# Reading a nanobody interface, one mutant at a time

The target is the molybdopterin synthase sulfur carrier subunit from Bacillales, possibly just one domain of it: MQVNVLFFASMADRTGTSRWASTLPSSATIEDVKQMVIETFPHSAELLSICHVAVNQEYVKGNPVLQPLDEIAFFPPVSGG

The starting nanobody is: QVQLQESGGGLVQAGGSLRLSCAASGTISTFYYMGWYRQAPGKERELVAGIFKSEIIVYADSVKSRFTISRDNAKNTVYLQMNSLKPEDTAVYYCAARLDPESLYKYWGQGTQVTVSS

Predicted structure:
């Protein structure tokens, strides 16, 4: 199945792109996508570990199973600490 | 600790094929991830292809459809089949392994040279 990955803010800087299309087996999860991103874009790994995740424009928690044509977005936290 | 040994590199003409092998001292069916990376002179090491324990596979865009990663758990070996080789594929190719999903630490082989002449 095909999914689209969006990288926002400093994640786009670390990966060198704002969009990345990926082909996954059925029943692939958010964690599978994160690990593919880590190996594809190793400079992004630390920032990715603190990103918020949205699927189809809704924030998600945990490790949901993905569906075909899902849009996964990774947002680094805003500074405000 | 895990030891990885690459083999199968060499000199090949453009358009040719090579198959790289990576033999591991551990039991690769228990490893979280194994991958092939390459480094050309003056460049950073980059992903070529990786395979996860779940059998999810990732390829760099530059090698997609030309290279195939595979795993043979019985032979404790990961392979990289490289077809339609280009001079741009010239690099030292390294095998790497991650043992568990909670660590980013990679064990690395010593590398094997692949040279593609025009």

The site is a mostly helical patch of the target running from Glu31 to Glu46, with Thr23 on a strand and Pro25 in a loop alongside. It mixes acidic and polar side chains, such as Asp32, Gln35 and Glu39, with nonpolar ones, such as Met36, Ile38 and Pro42.

All the structures and binding outcomes here come from computation, and none has been measured. Residues are numbered sequentially along each chain, without an antibody numbering scheme. Each mutant is built from the best design so far and compared with it.

## Around the CDR loops

The first mutant carries Y32G in CDR1. The starting nanobody has no reliable placement on the target, so its Tyr32 has no contacts to describe. The swap is predicted to diminish binding. Glycine removes the ring and may loosen the loop, but there is no trustworthy interface to check that against.

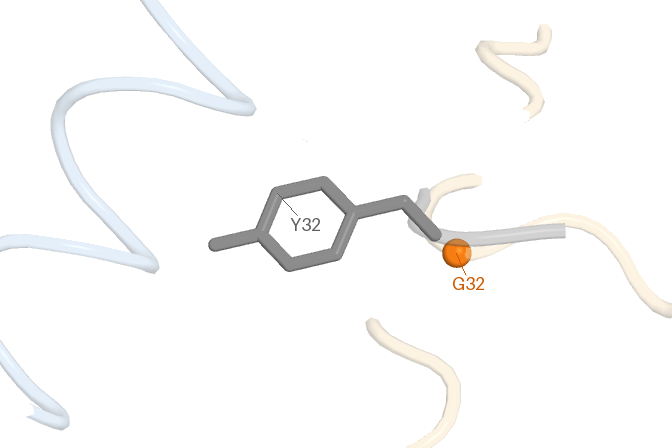
Y32G, with the old binder laid onto the new pose, the old side chain in gray and the new residue in orange; target residues, blue in these close-ups, are too distant to draw here. Each close-up shows one of several predicted models, with close polar atoms joined by dashes; only those that persist from model to model count as bonds in the text.

The next mutant combines Y33E in CDR1, V58Y in CDR2 and K106R in CDR3, again with no defined partners for the old residues. It comes out behind in the prediction. Its placement is also uncertain, and the effects of the three swaps can't be separated.

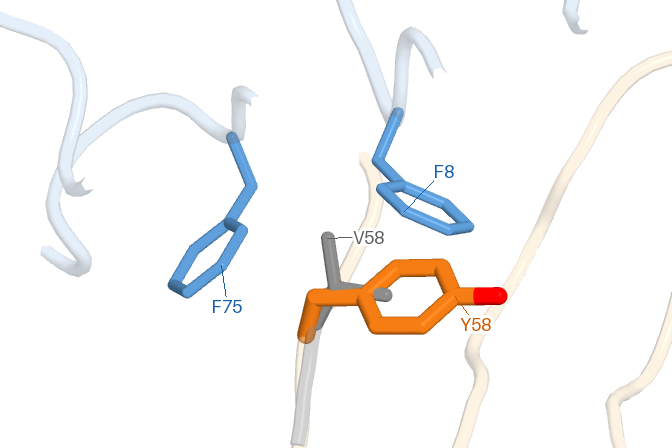
V58Y near target Phe8 and Phe75, with the old binder laid onto the new pose.

Y32S and Y33V replace two CDR1 rings with smaller side chains, while I56M puts a more flexible one in CDR2. None of the original residues has an assignable contact. Predicted binding is weaker, and with the complex still unsettled, contacts offer no explanation.

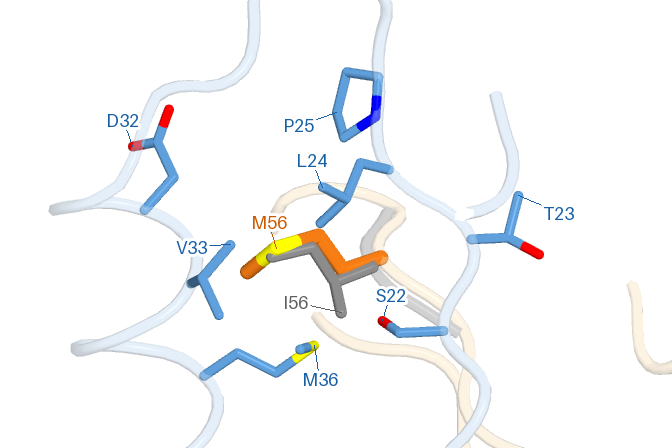
I56M among target Ser22, Thr23, Leu24, Pro25, Asp32, Val33 and Met36, with the old binder laid onto the new pose.

R98N trades a long, positive CDR3 side chain, whose partners are likewise unknown, for a short neutral amide. The calculation disfavors it, and the binder still has no clear position. Losing a positive charge could plausibly hurt against an acidic patch. The starting sequence remains the best design so far.

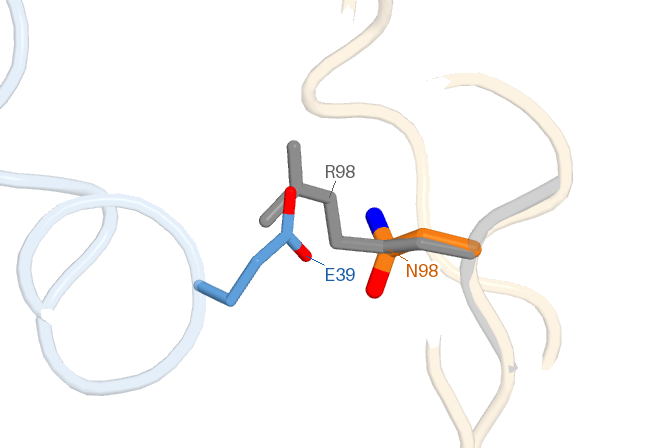
R98N and target Glu39, with the old binder laid onto the new pose.

## CDR2 and the surface around target Met36

V58L lengthens a nonpolar CDR2 side chain by one carbon. Val58 has no established partner in the starting design. Predicted affinity rises, and Leu58 is carried forward. The nanobody now takes up a defined position, with Leu58 resting against target Met36. Leucine probably reaches the methionine better than valine does, letting the two greasy side chains shield each other from water.

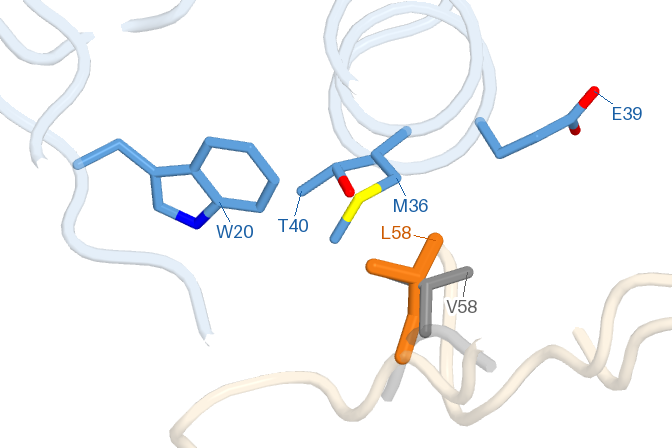
V58L with target Trp20, Met36, Glu39 and Thr40.

L58R then puts a charged side chain in place of the leucine touching target Met36. Predicted binding is much weaker, and the defined placement is lost. A likely reason is that arginine's charged tip is costly to bury against a nonpolar surface, even on an acidic site.

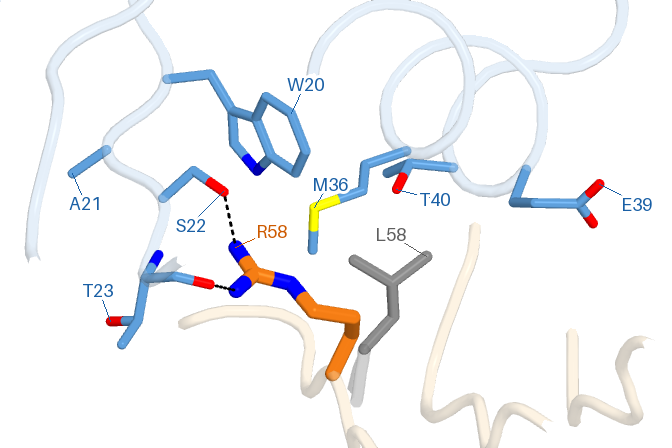
L58R with target Trp20, Ala21, Ser22, Thr23, Met36, Glu39 and Thr40.

## The helical face around target Glu39

In the best design so far, the binder's Tyr33 lies against target Glu39, and Y33N replaces its ring with a small amide. This mutant comes out far behind in the prediction. It can't be placed reliably, perhaps because asparagine lacks the reach and the broad face needed to cover the glutamate's side chain.

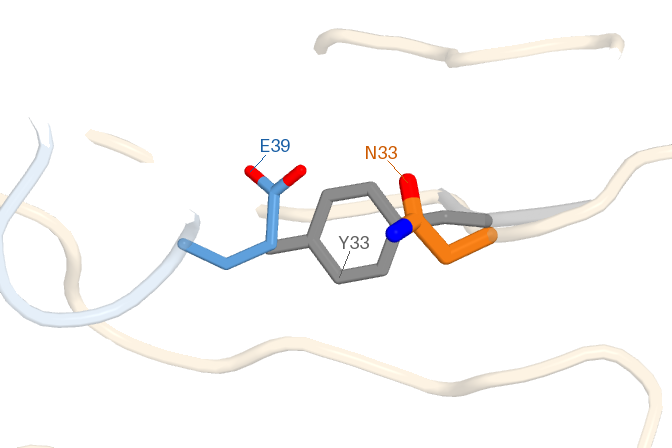
Y33N beside target Glu39, with the mutant laid onto the earlier design's pose.

F52Y, L58V and L104S come together. The binder's Phe52 touches target Gln35, Met36 and Glu39, its Leu58 touches Met36, and its Leu104, in CDR3, touches Ile38. Predicted affinity falls, and the binding position becomes uncertain. Going back to valine undoes a favored swap, but the hydroxyl added at 52 and the nonpolar surface lost at 104 could also contribute.

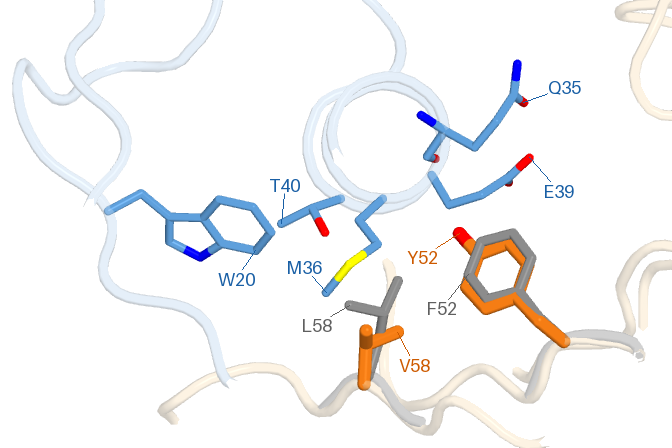
F52Y and L58V with target Trp20, Gln35, Met36, Glu39 and Thr40, the mutant laid onto the earlier design's pose.

Another mutant combines Y33F, D100S and K106R. Beforehand, the binder's Tyr33 leans on target Glu39, its Lys106 forms a salt bridge to that same glutamate, and its Asp100 makes no lasting contact. The set is predicted to boost binding, so all three swaps join Leu58 in the best design so far.

Phe33 keeps the contact with Glu39, suggesting that the ring suffices without a hydroxyl. Arg106 keeps the salt bridge, and also hydrogen-bonds to the backbone of target Ile38 and lies against Pro42. In the binder's framework, Tyr37 gains a hydrogen bond to the Glu39 backbone. Ser100 has no steady partner either, though removing a negative charge may ease repulsion from the site. Arginine's broad tip, able to donate hydrogen bonds in several directions, is an attractive explanation. Still, no swap is isolated here, and K106R also appears in an earlier disfavored combination.

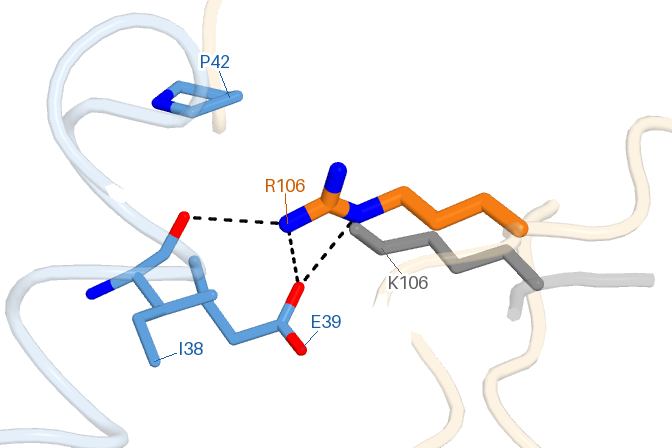
K106R with target Ile38, Glu39 and Pro42.

## The CDR2 and CDR3 flanks

The binder's Leu58 now touches target Trp20 as well as Met36, and L58K substitutes a lysine. The calculation strongly disfavors it and finds no dependable arrangement for the complex. As with arginine, the likely problem is a charge in a nonpolar spot.

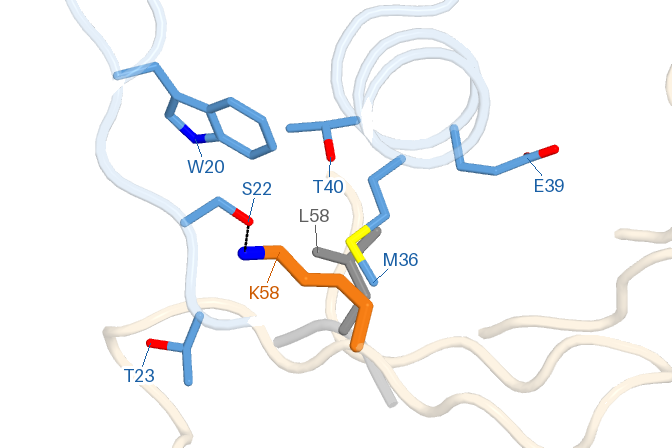
L58K with target Trp20, Ser22, Thr23, Met36, Glu39 and Thr40.

L104S, this time alone, changes the CDR3 leucine that sits against target Ile38 and Ala45. Predicted binding is weaker. The nanobody still has a defined position, but Ser104 makes no consistent contact with the target. Serine is probably too short and polar to cover that small hydrophobic patch.

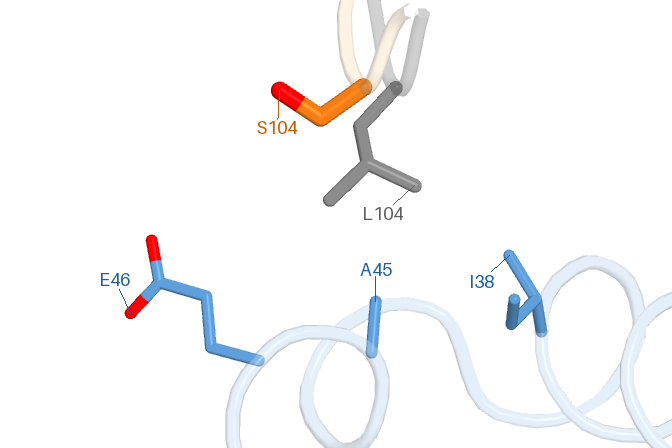
L104S with target Ile38, Ala45 and Glu46.

F33H, I56L and R106W alter all three loops. The binder's Phe33 contacts target Glu39, its Ile56 fits against Pro25, Asp32 and Met36, and its Arg106 engages Ile38, Glu39 and Pro42. Predicted affinity falls sharply, leaving no reliable new contacts to inspect. Tryptophan can't form arginine's salt bridge, histidine is more polar than phenylalanine, and leucine branches differently from isoleucine. Any of these could matter.

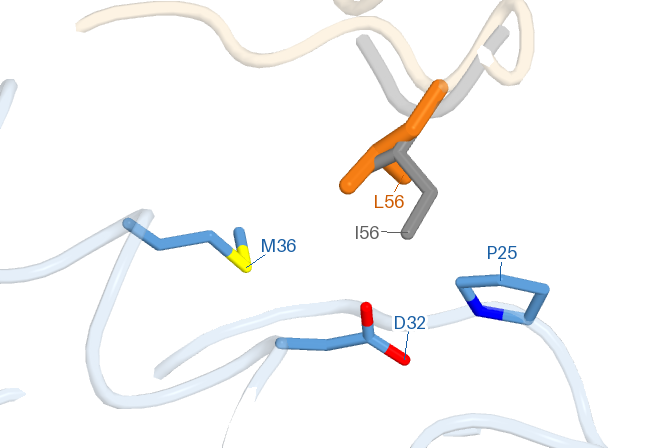
I56L with target Pro25, Asp32 and Met36, the mutant laid onto the earlier design's pose.

R106G removes the side chain that pairs with target Glu39, bonds to the Ile38 backbone and touches Pro42. It is predicted to diminish binding greatly, and the binder no longer settles in one clear place. Because this is a single swap, it supports an important role for Arg106, although glycine's flexibility may add to the cost of the lost contacts.

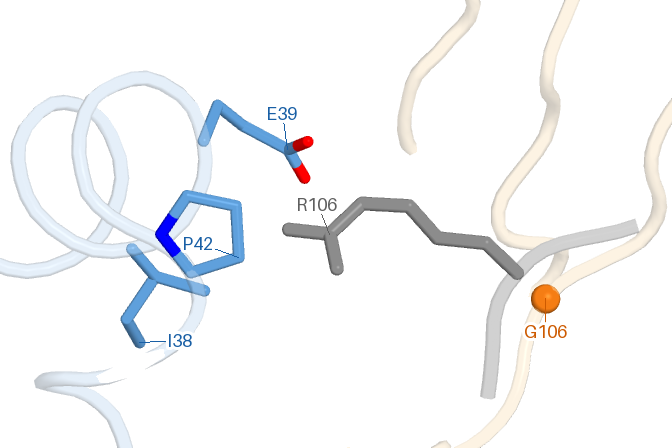
R106G with target Ile38, Glu39 and Pro42, the mutant laid onto the earlier design's pose.

The next mutant restores two starting residues through F33Y and L58V, and adds I56F. On the target side, this involves Glu39 beside binder Phe33, Trp20 and Met36 beside Leu58, and Pro25, Asp32 and Met36 beside Ile56. It comes out far behind in the prediction, with its placement in doubt. A ring at 56 may be too bulky, and valine at 58 may fall short, but their shares of the loss are unknown, as is that of Tyr33.

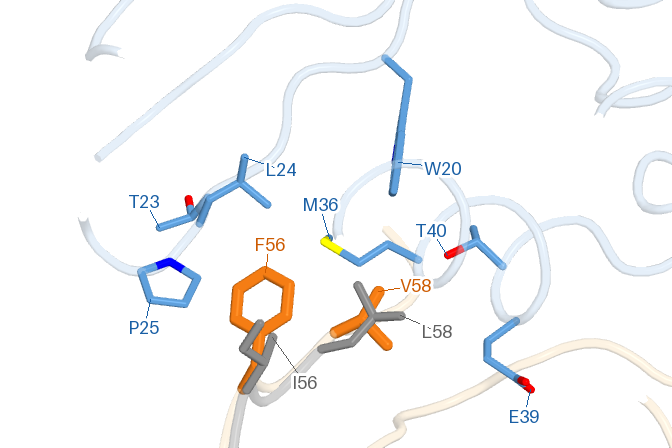
I56F and L58V with target Trp20, Thr23, Leu24, Pro25, Met36, Glu39 and Thr40.

L58R comes up again, now alongside Phe33, Ser100 and Arg106, replacing a leucine that meets target Trp20 and Met36. Predicted binding is far weaker, and no convincing complex emerges. The swaps elsewhere don't seem to make a charge at 58 acceptable.

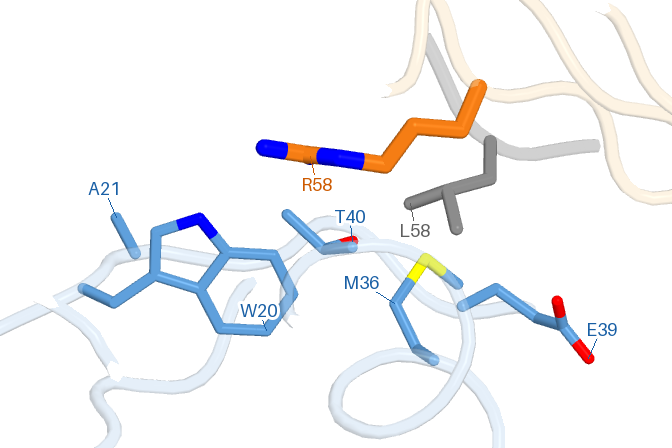
L58R with target Trp20, Ala21, Met36, Glu39 and Thr40.

## CDR1 and target Gln35

The binder's Tyr32 rests against target Gln35, and Y32Q exchanges its ring for a flexible amide side chain. Predicted affinity rises sharply, and the swap is kept. Gln32 stays against Gln35 and adds a hydrogen bond to it. Elsewhere, binder Leu104 picks up a contact with target Glu46, while Leu58 loses its contact with target Trp20.

Glutamine can both donate and accept hydrogen bonds, and it probably has the length to meet the opposing amide. Glycine and serine lack that reach, which would fit their earlier results. That comparison is loose, since both are made in the starting design and serine comes with other swaps.

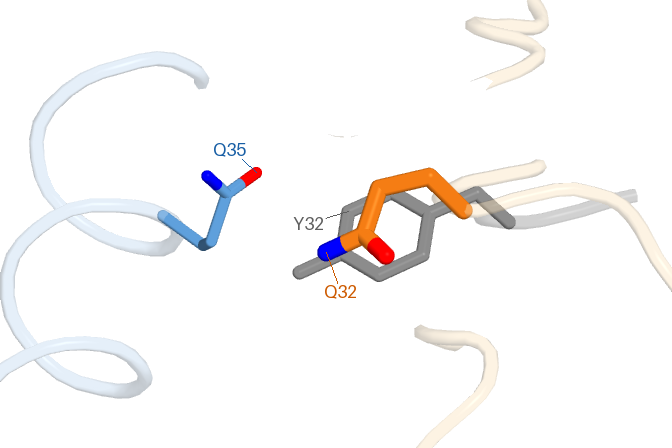
Y32Q beside target Gln35.

## The whole interface

The best design overall carries Y32Q, Y33F, V58L, D100S and K106R. Its predicted binding is far stronger than that of the start, though confidence in the modelled interface is only moderate.

Its sequence is: QVQLQESGGGLVQAGGSLRLSCAASGTISTFQFMGWYRQAPGKERELVAGIFKSEIILYADSVKSRFTISRDNAKNTVYLQMNSLKPEDTAVYYCAARLSPESLYRYWGQGTQVTVSS

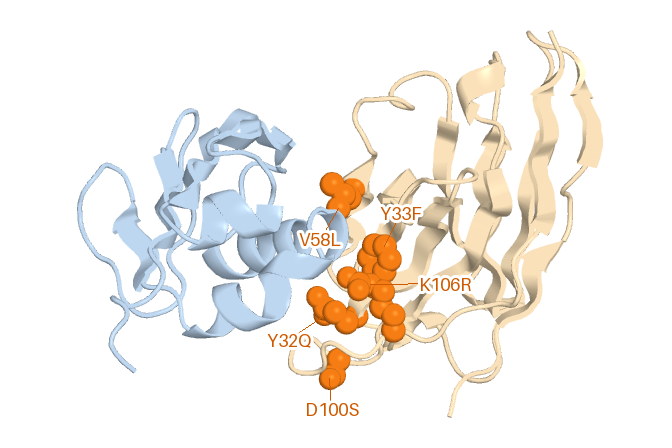
The whole final complex, with the target in pale blue, the binder in pale orange and the side chains that differ from the start as orange spheres.

The predictions favor a binder that surrounds target Glu39 with positive charges and aromatic rings. In the model, the binder's Arg98 and Arg106 form salt bridges to it, Tyr37 hydrogen-bonds to its side chain and backbone, and Phe33, Phe52 and framework Leu47 close in around it. Target Gln35 suits polar partners, which the binder supplies through Gln32, Arg98 and the Pro101 backbone. Framework Glu44 also hydrogen-bonds to target His43, though no mutant tests the framework contacts.

On the flanks, the predictions favor medium-sized nonpolar side chains: binder Leu58 against target Met36, and binder Leu104 against target Ile38, Ala45 and Glu46. The binder's Ile56 covers target Pro25 and Asp32, but the case for it is less direct, since it changes only in combinations.

The clearest things to avoid, by these calculations, are a positive charge at binder position 58, a small polar residue at 33 or 104, and removal of the long basic side chain at 98 or 106. Positive charge appears useful where it can pair with target Glu39, while the spot beside target Met36 is predicted to prefer leucine.